Mutating a minibinder against a short-chain dehydrogenase

The target is a short-chain dehydrogenase: MVARGEGAFIVTASAAGLLNIVETAPYGVTKHAAVAYAEWLRIGYGRRGVRVSCLCPQGVATAMTAGGAGSAEVDGMLTPAQVAGDVVAALRDETFLILPHPEVLEYLRGKTANYDRWLGGMQKLYSKQVLGQ

The starting minibinder: GEEELKKFLEEAIERISKYDKRVYDAMKAGTYDPKDPELNKDIDPNGNPELNFEIIPVPLNGKSPEELLKLLQ

Modelled complex:
Amino acid sequence: MVARGEGAFIVTASAAGLLNIVETAPYGVTKHAAVAYAEWLRIGYGRRGVRVSCLCPQGVATAMTAGGAGSAEVDGMLTPAQVAGDVVAALRDETFLILPHPEVLEYLRGKTANYDRWLGGMQKLYSKQVLGQ
Amino acid sequence: GEEELKKFLEEAIERISKYDKRVYDAMKAGTYDPKDPELNKDIDPNGNPELNFEIIPVPLNGKSPEELLKLLQ
């Protein structure tokens, strides 16, 4: 028996959990783990009356990396109110991956289409943002 | 209603973003300690500081957040 609508869980990850960051290793690593955990919860509980979504904001988490010039600067910074609106919409639509910056999905498609090319781009970003080159 | 849900989520997201910034800064500085009480002072009781995430329970059918979280055990 499926008990639809008992509740929903929003796992708070980050765009860094999909696309990593260059400034430090453990932040991207733990955010990837958060995404994986949300997926595991959705796989195990999603048909048993528990909605599971994964919030991957770039603006809220990337305010700390705004000086690094990443995607957050291109897309602007988001307020908690704007992100909450995206979460409400995702709960209504039962969307798993909540992307307040929707271009994160296009970046993820680029990553998975050619991992080596994507890593090459990330190496250039690392040189620029971390090494000052 | 939906407006109450938005306010609840906004408050949770604001708290979580402040926590996330402290974690990011500590990790970047090489000083991250998931047991540091000052680092974790705003963490929701159901957060996981070792994996750097929180779970926001959204009650839809009268269950408390605590009751919802027990379903994950």

All structures and outcomes here come from computational predictions of the binding interface, not from measurements.

Y24F+N52L was predicted to be tolerated. Without its hydroxyl, binder residue 24 still rested on the target's Ile21 and Tyr27 but exchanged Met64 and Thr65 for Glu23. Leu52 replaced a hydrogen bond to the target's Thr30 with packing. The starting design remained the current lead.

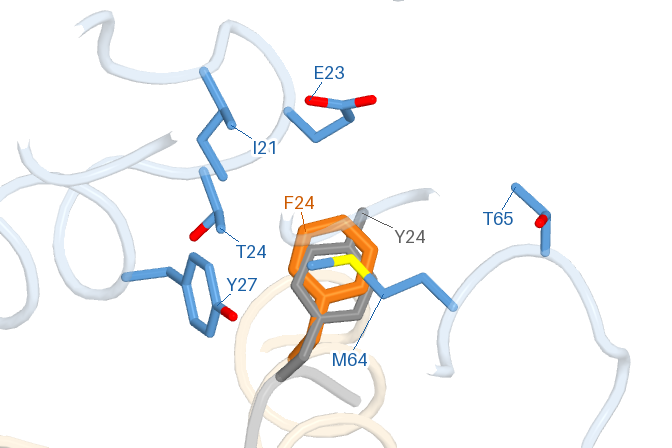
Y24F near Ile21, Glu23 and Tyr27, with the old side chain in gray, the new one in orange and target residues in blue. The close-ups each come from a single predicted structure, whose polar contacts are dashed; only those that persist from model to model count as bonds in the text.

M27I+F53D was predicted to be severely damaging, and the complex could not be modelled with confidence. The binder's Met27 had lain against the target's Pro26 and Tyr27, and its Phe53 against Val11, Ala34 and Tyr37. A charged aspartate probably suits that hydrophobic patch badly, though the stiffer, branched isoleucine may share the blame.

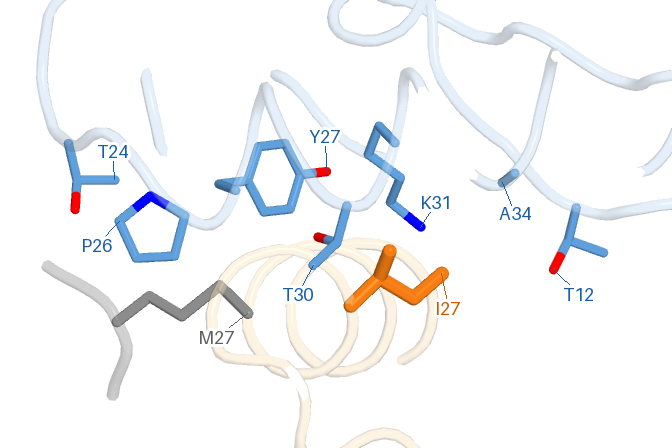
M27I laid onto the earlier design's pose, near the target's Thr24, Pro26 and Tyr27.

D20E+I43L gave a much higher predicted affinity and became the current lead. In the binder's first helix, Glu20 kept the salt bridge to the target's Lys31 and now packed against that lysine, giving up aspartate's contacts with Tyr27. The binder's Val23 settled on Tyr27, Leu51 on Ala33 and Leu72 on Tyr45. Glutamate's extra reach may have allowed a better fit. Loop residue 43 had no lasting target contact in either form, but an indirect contribution cannot be excluded.

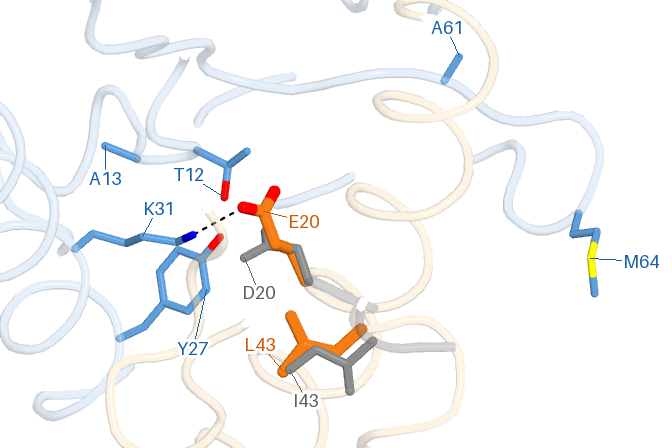
D20E+I43L, shown with the target's Tyr27 and Lys31.

E20Y made a far poorer predicted binder. The tyrosine hydrogen-bonded to the backbone of the target's Ala13 and touched its Pro57, but the salt bridge to Lys31 was gone. This single mutation suggests that pairing with the lysine is worth more than an aromatic ring's new contacts.

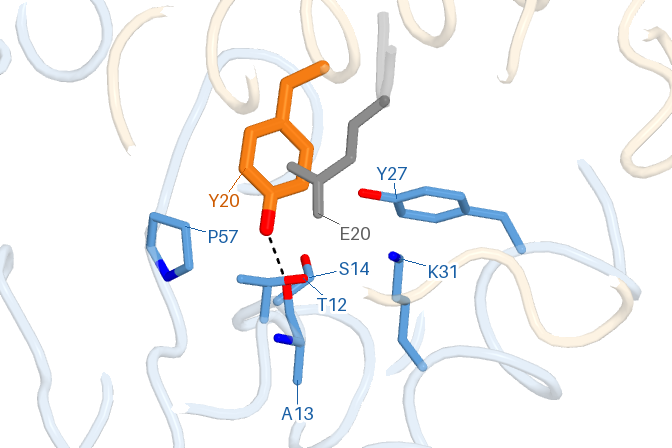
E20Y among the target's Ala13, Lys31 and Pro57.

L72I left predicted affinity essentially unchanged and was not kept. Near the binder's C-terminus, isoleucine still packed on the target's Phe9 and Tyr45 and added Leu41, while a backbone hydrogen bond to Tyr45 disappeared. Either aliphatic shape seems to fit this surface.

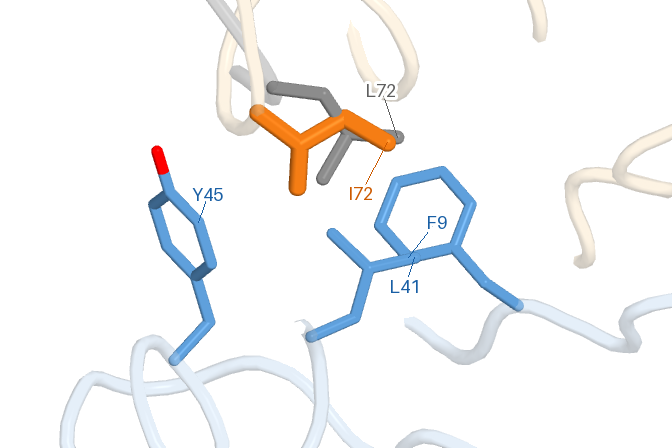
L72I beside the target's Phe9, Leu41 and Tyr45.

K21H was predicted to be neutral. In the current lead, the binder's Lys21 had no persistent contact with the target. Histidine reached the target's Thr65, apparently too peripheral a touch to matter, and lysine stayed.

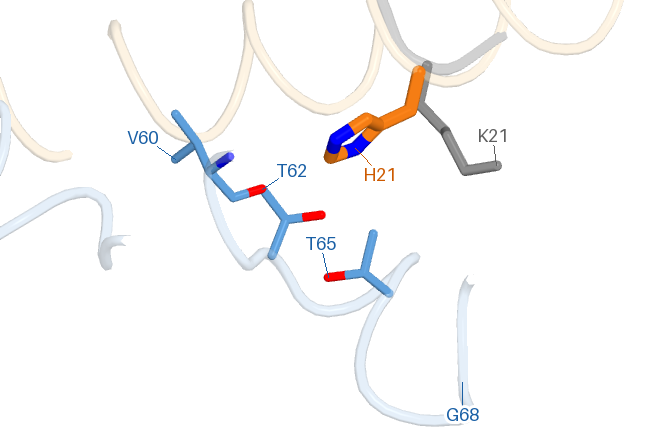
K21H near the target's Val60, Thr62 and Thr65.

L60M was predicted to be advantageous and joined D20E+I43L in the current lead. In the loop after the binder's strand, leucine had contacted the target's Gly7 and Arg51, whereas methionine lay against Ala3, Gly7 and Ala8. Its flexible, unbranched chain may fit more closely over these small residues. The binder's Asn61 also gained a hydrogen bond to the backbone of Glu6, Leu71 reached Phe9, and Gln73 made a backbone hydrogen bond to Tyr45.

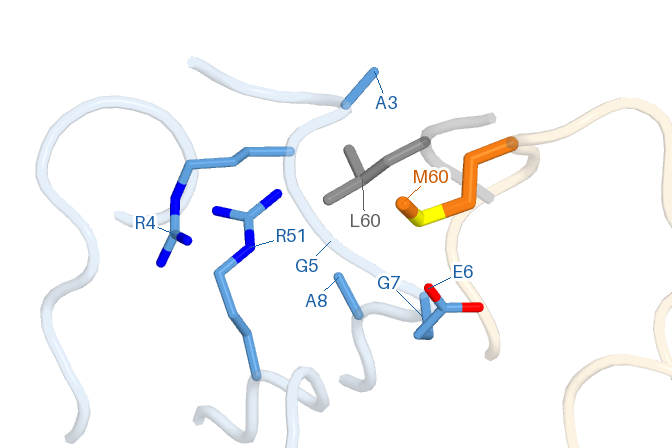
L60M with the target's Ala3, Gly7, Ala8 and Arg51.

With L51F+M60L, predicted affinity was much lower. The binder's Phe51 kept the contact with the target's Ala33 and added Thr30. Leu60 formed a backbone hydrogen bond with Glu6 but let go of Ala3 and Ala8, and the gains at binder residues 61, 71 and 73 vanished. Undoing the methionine probably explains part of the drop, and the bulkier ring may have added to it.

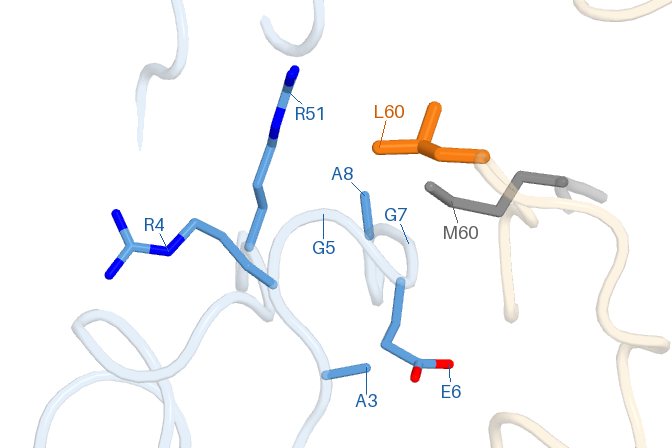
M60L along the target's Ala3, Glu6, Gly7 and Ala8.

E2Y+L51E was predicted to be highly damaging. At the start of the binder's first helix, Tyr2 stayed on the target's Val88 but lost glutamate's contact with Val2 and its salt bridge to Arg92. Glu51 left the target's Ala33 and only grazed Thr30. Either removing a charge pair or putting a charge on a nonpolar contact could account for the result.

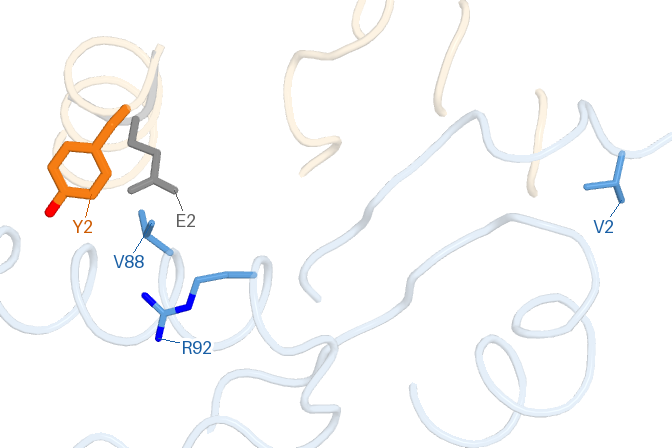
E2Y beside the target's Val2, Val88 and Arg92.

E2R+F53L was a much poorer predicted binder than the current lead. Arg2 put a positive charge close to the target's Arg92, turning an attraction into a likely repulsion. Leu53 had no stable hold on the target's Val11, Ala34 and Tyr37, suggesting that this patch needs phenylalanine's size as well as its hydrophobicity. The two effects could not be separated.

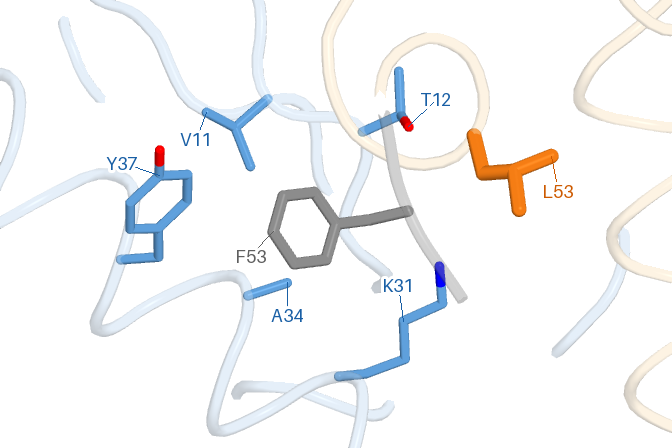
F53L facing the target's Val11, Ala34 and Tyr37.

E20F+L71K was predicted to be very damaging, yielding no reliable model of the complex. Phenylalanine cannot replace the salt bridge from the binder's Glu20 to the target's Lys31, which fits the earlier tyrosine result. Lysine also introduced a charge where the binder's Leu71 had rested on the target's Glu6 and Phe9, so both mutations are suspects.

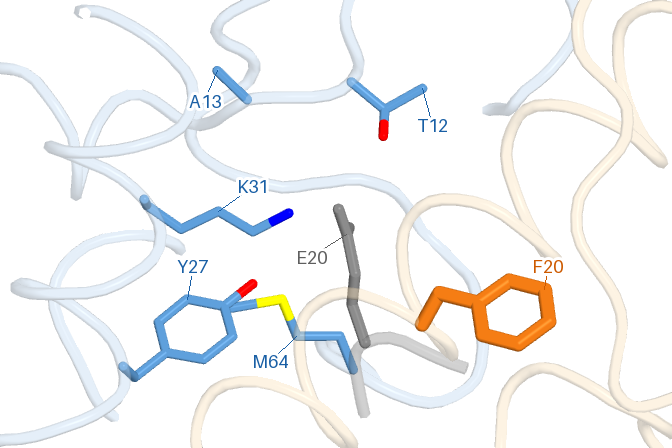
E20F placed on the earlier design's pose, near the target's Tyr27 and Lys31.

L9F was predicted to be tolerated. The larger ring in the binder's first helix kept leucine's contacts with the target's Ala84 and Val87 and extended to Ile10 and Leu91, while the binder's Lys6 slipped off Val88. There seems to be room here but little reward for filling it, and the current lead kept leucine.

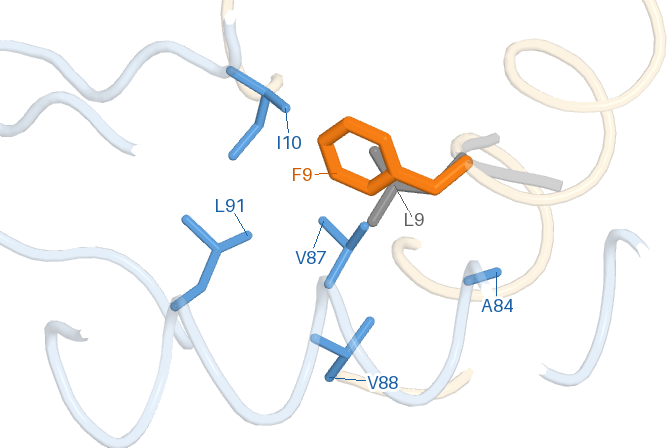
L9F among the target's Ile10, Ala84, Val87 and Leu91.

V23F+E50D lowered predicted affinity sharply. The mutated residues' own contacts offer little explanation, since binder residue 23 still packed on the target's Tyr27 and residue 50 still only brushed Thr30. Elsewhere, the binder's Glu20 lost its packing on Lys31, Leu51 on Ala33 and Ile13 on Leu55. Perhaps the large ring nudged the binder out of place.

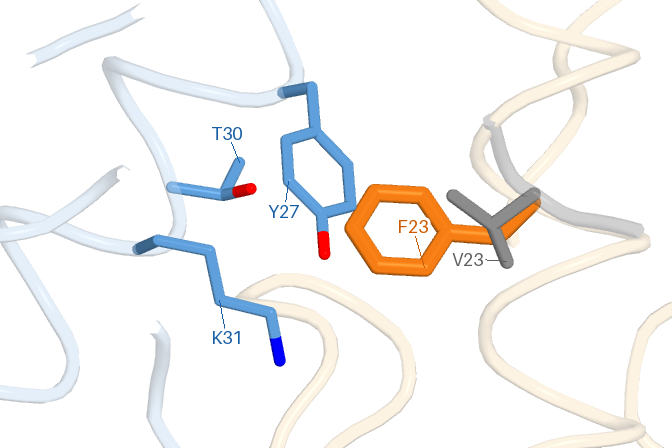
V23F with the target's Tyr27, Thr30 and Lys31.

E20D+M60L, which restored two starting residues, was predicted to be strongly damaging. Asp20 retained the salt bridge to the target's Lys31 and returned to Tyr27, which the binder's Val23 no longer touched. Leu60 again left the target's Ala3 and Ala8. Because the binder still carried Leu43, the result points toward Glu20 and Met60 as the useful changes, without dividing the loss between them.

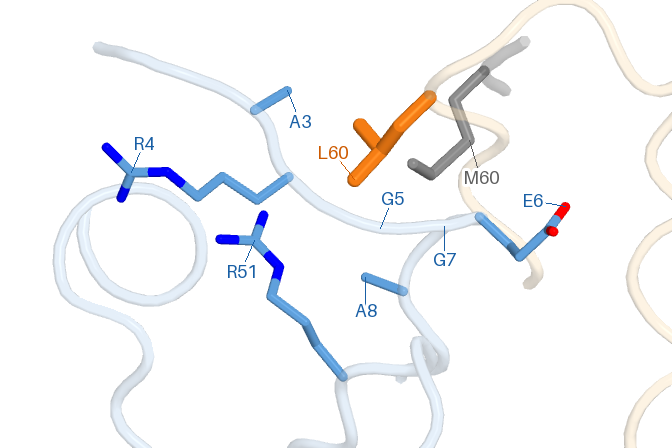
M60L near the target's Ala3, Gly7, Ala8 and Arg51.

For L69M+L71F, predicted affinity was lower. In the binder's last helix, Met69 stayed on the target's Phe9, while Phe71 left Glu6 and spread across Val2, Phe9, Tyr45 and Val50. Meanwhile, the binder's Met60 came off Ala3 and Ala8, and Asn61 lost its hydrogen bond to the Glu6 backbone. The broader packing may have come at the expense of that loop.

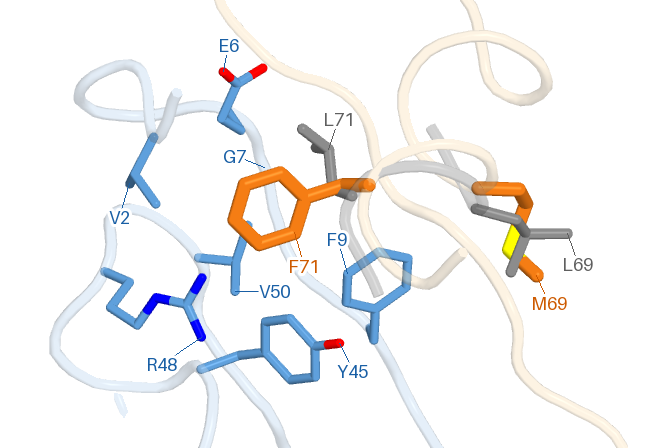
L69M+L71F around the target's Val2, Phe9, Tyr45 and Val50.

Y24R made little difference to predicted affinity and was not adopted. The binder's tyrosine had packed on the target's Ile21 and Tyr27. Arginine gave up Ile21 but both packed on Tyr27 and hydrogen-bonded to it, apparently an even trade.

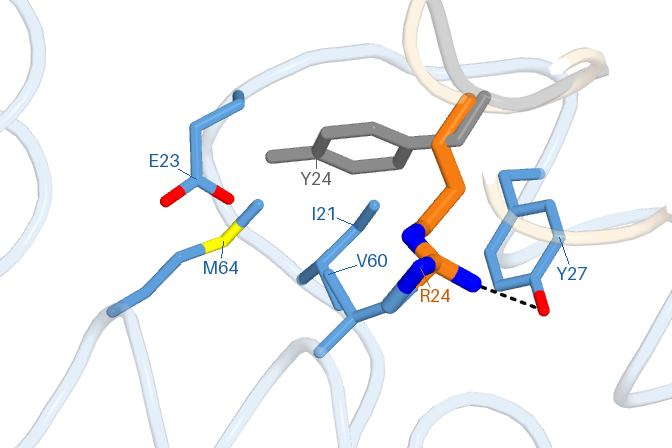
Y24R beside the target's Ile21 and Tyr27.

E10Q was predicted to be neutral, so glutamate stayed. Binder residue 10 rested on the target's Pro80 and Ala81 before and after. Neither is charged, which probably explains why the acid and the amide served equally well.

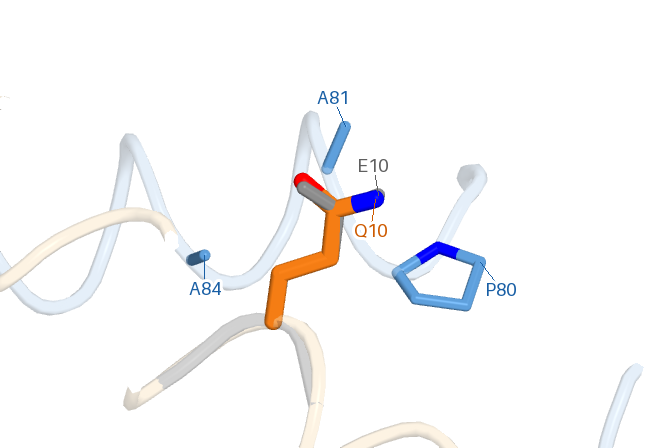
E10Q next to the target's Pro80, Ala81 and Ala84.

The best design overall carried D20E+I43L+L60M and was a far better predicted binder than the start, with a confidently modelled interface: GEEELKKFLEEAIERISKYEKRVYDAMKAGTYDPKDPELNKDLDPNGNPELNFEIIPVPMNGKSPEELLKLLQ

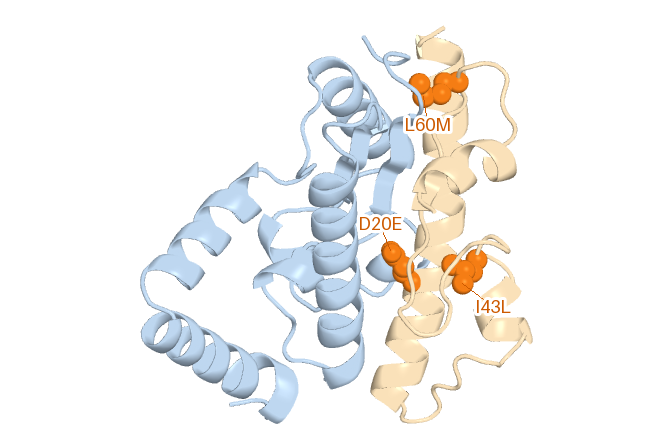
The whole final complex, with the target in pale blue, the binder in pale orange and side chains that differ from the start as orange spheres.

For this target, the predictions favor a binder whose residues 54, 56 and 58 pair backbone to backbone with the target's Thr12, Ile10 and Ala8. Hydrophobic side chains surround that pairing: the binder's Leu5, Leu9 and Ile13 cover the target helix running through Ala84 and Val88, while Ile55, Pro57 and the last helix's leucines gather on Phe9. Many of these contacts were never varied, so their importance is inferred from the models.

The best-supported preferences are an acid at binder position 20, ideally glutamate, facing the target's Lys31, and methionine at 60 over Ala3, Gly7 and Ala8. Paired mutations also suggest keeping glutamate at 2 opposite Arg92, phenylalanine at 53 against Val11, Ala34 and Tyr37, and modest aliphatic side chains at 23, 51 and 71. Binder positions 9, 10, 21, 24, 52 and 72 tolerated the substitutions tried. The predictions argue against aromatic rings at 20 and, less directly, against a positive charge beside Arg92, charges on hydrophobic patches, and extra bulk that gains contacts locally while loosening them elsewhere.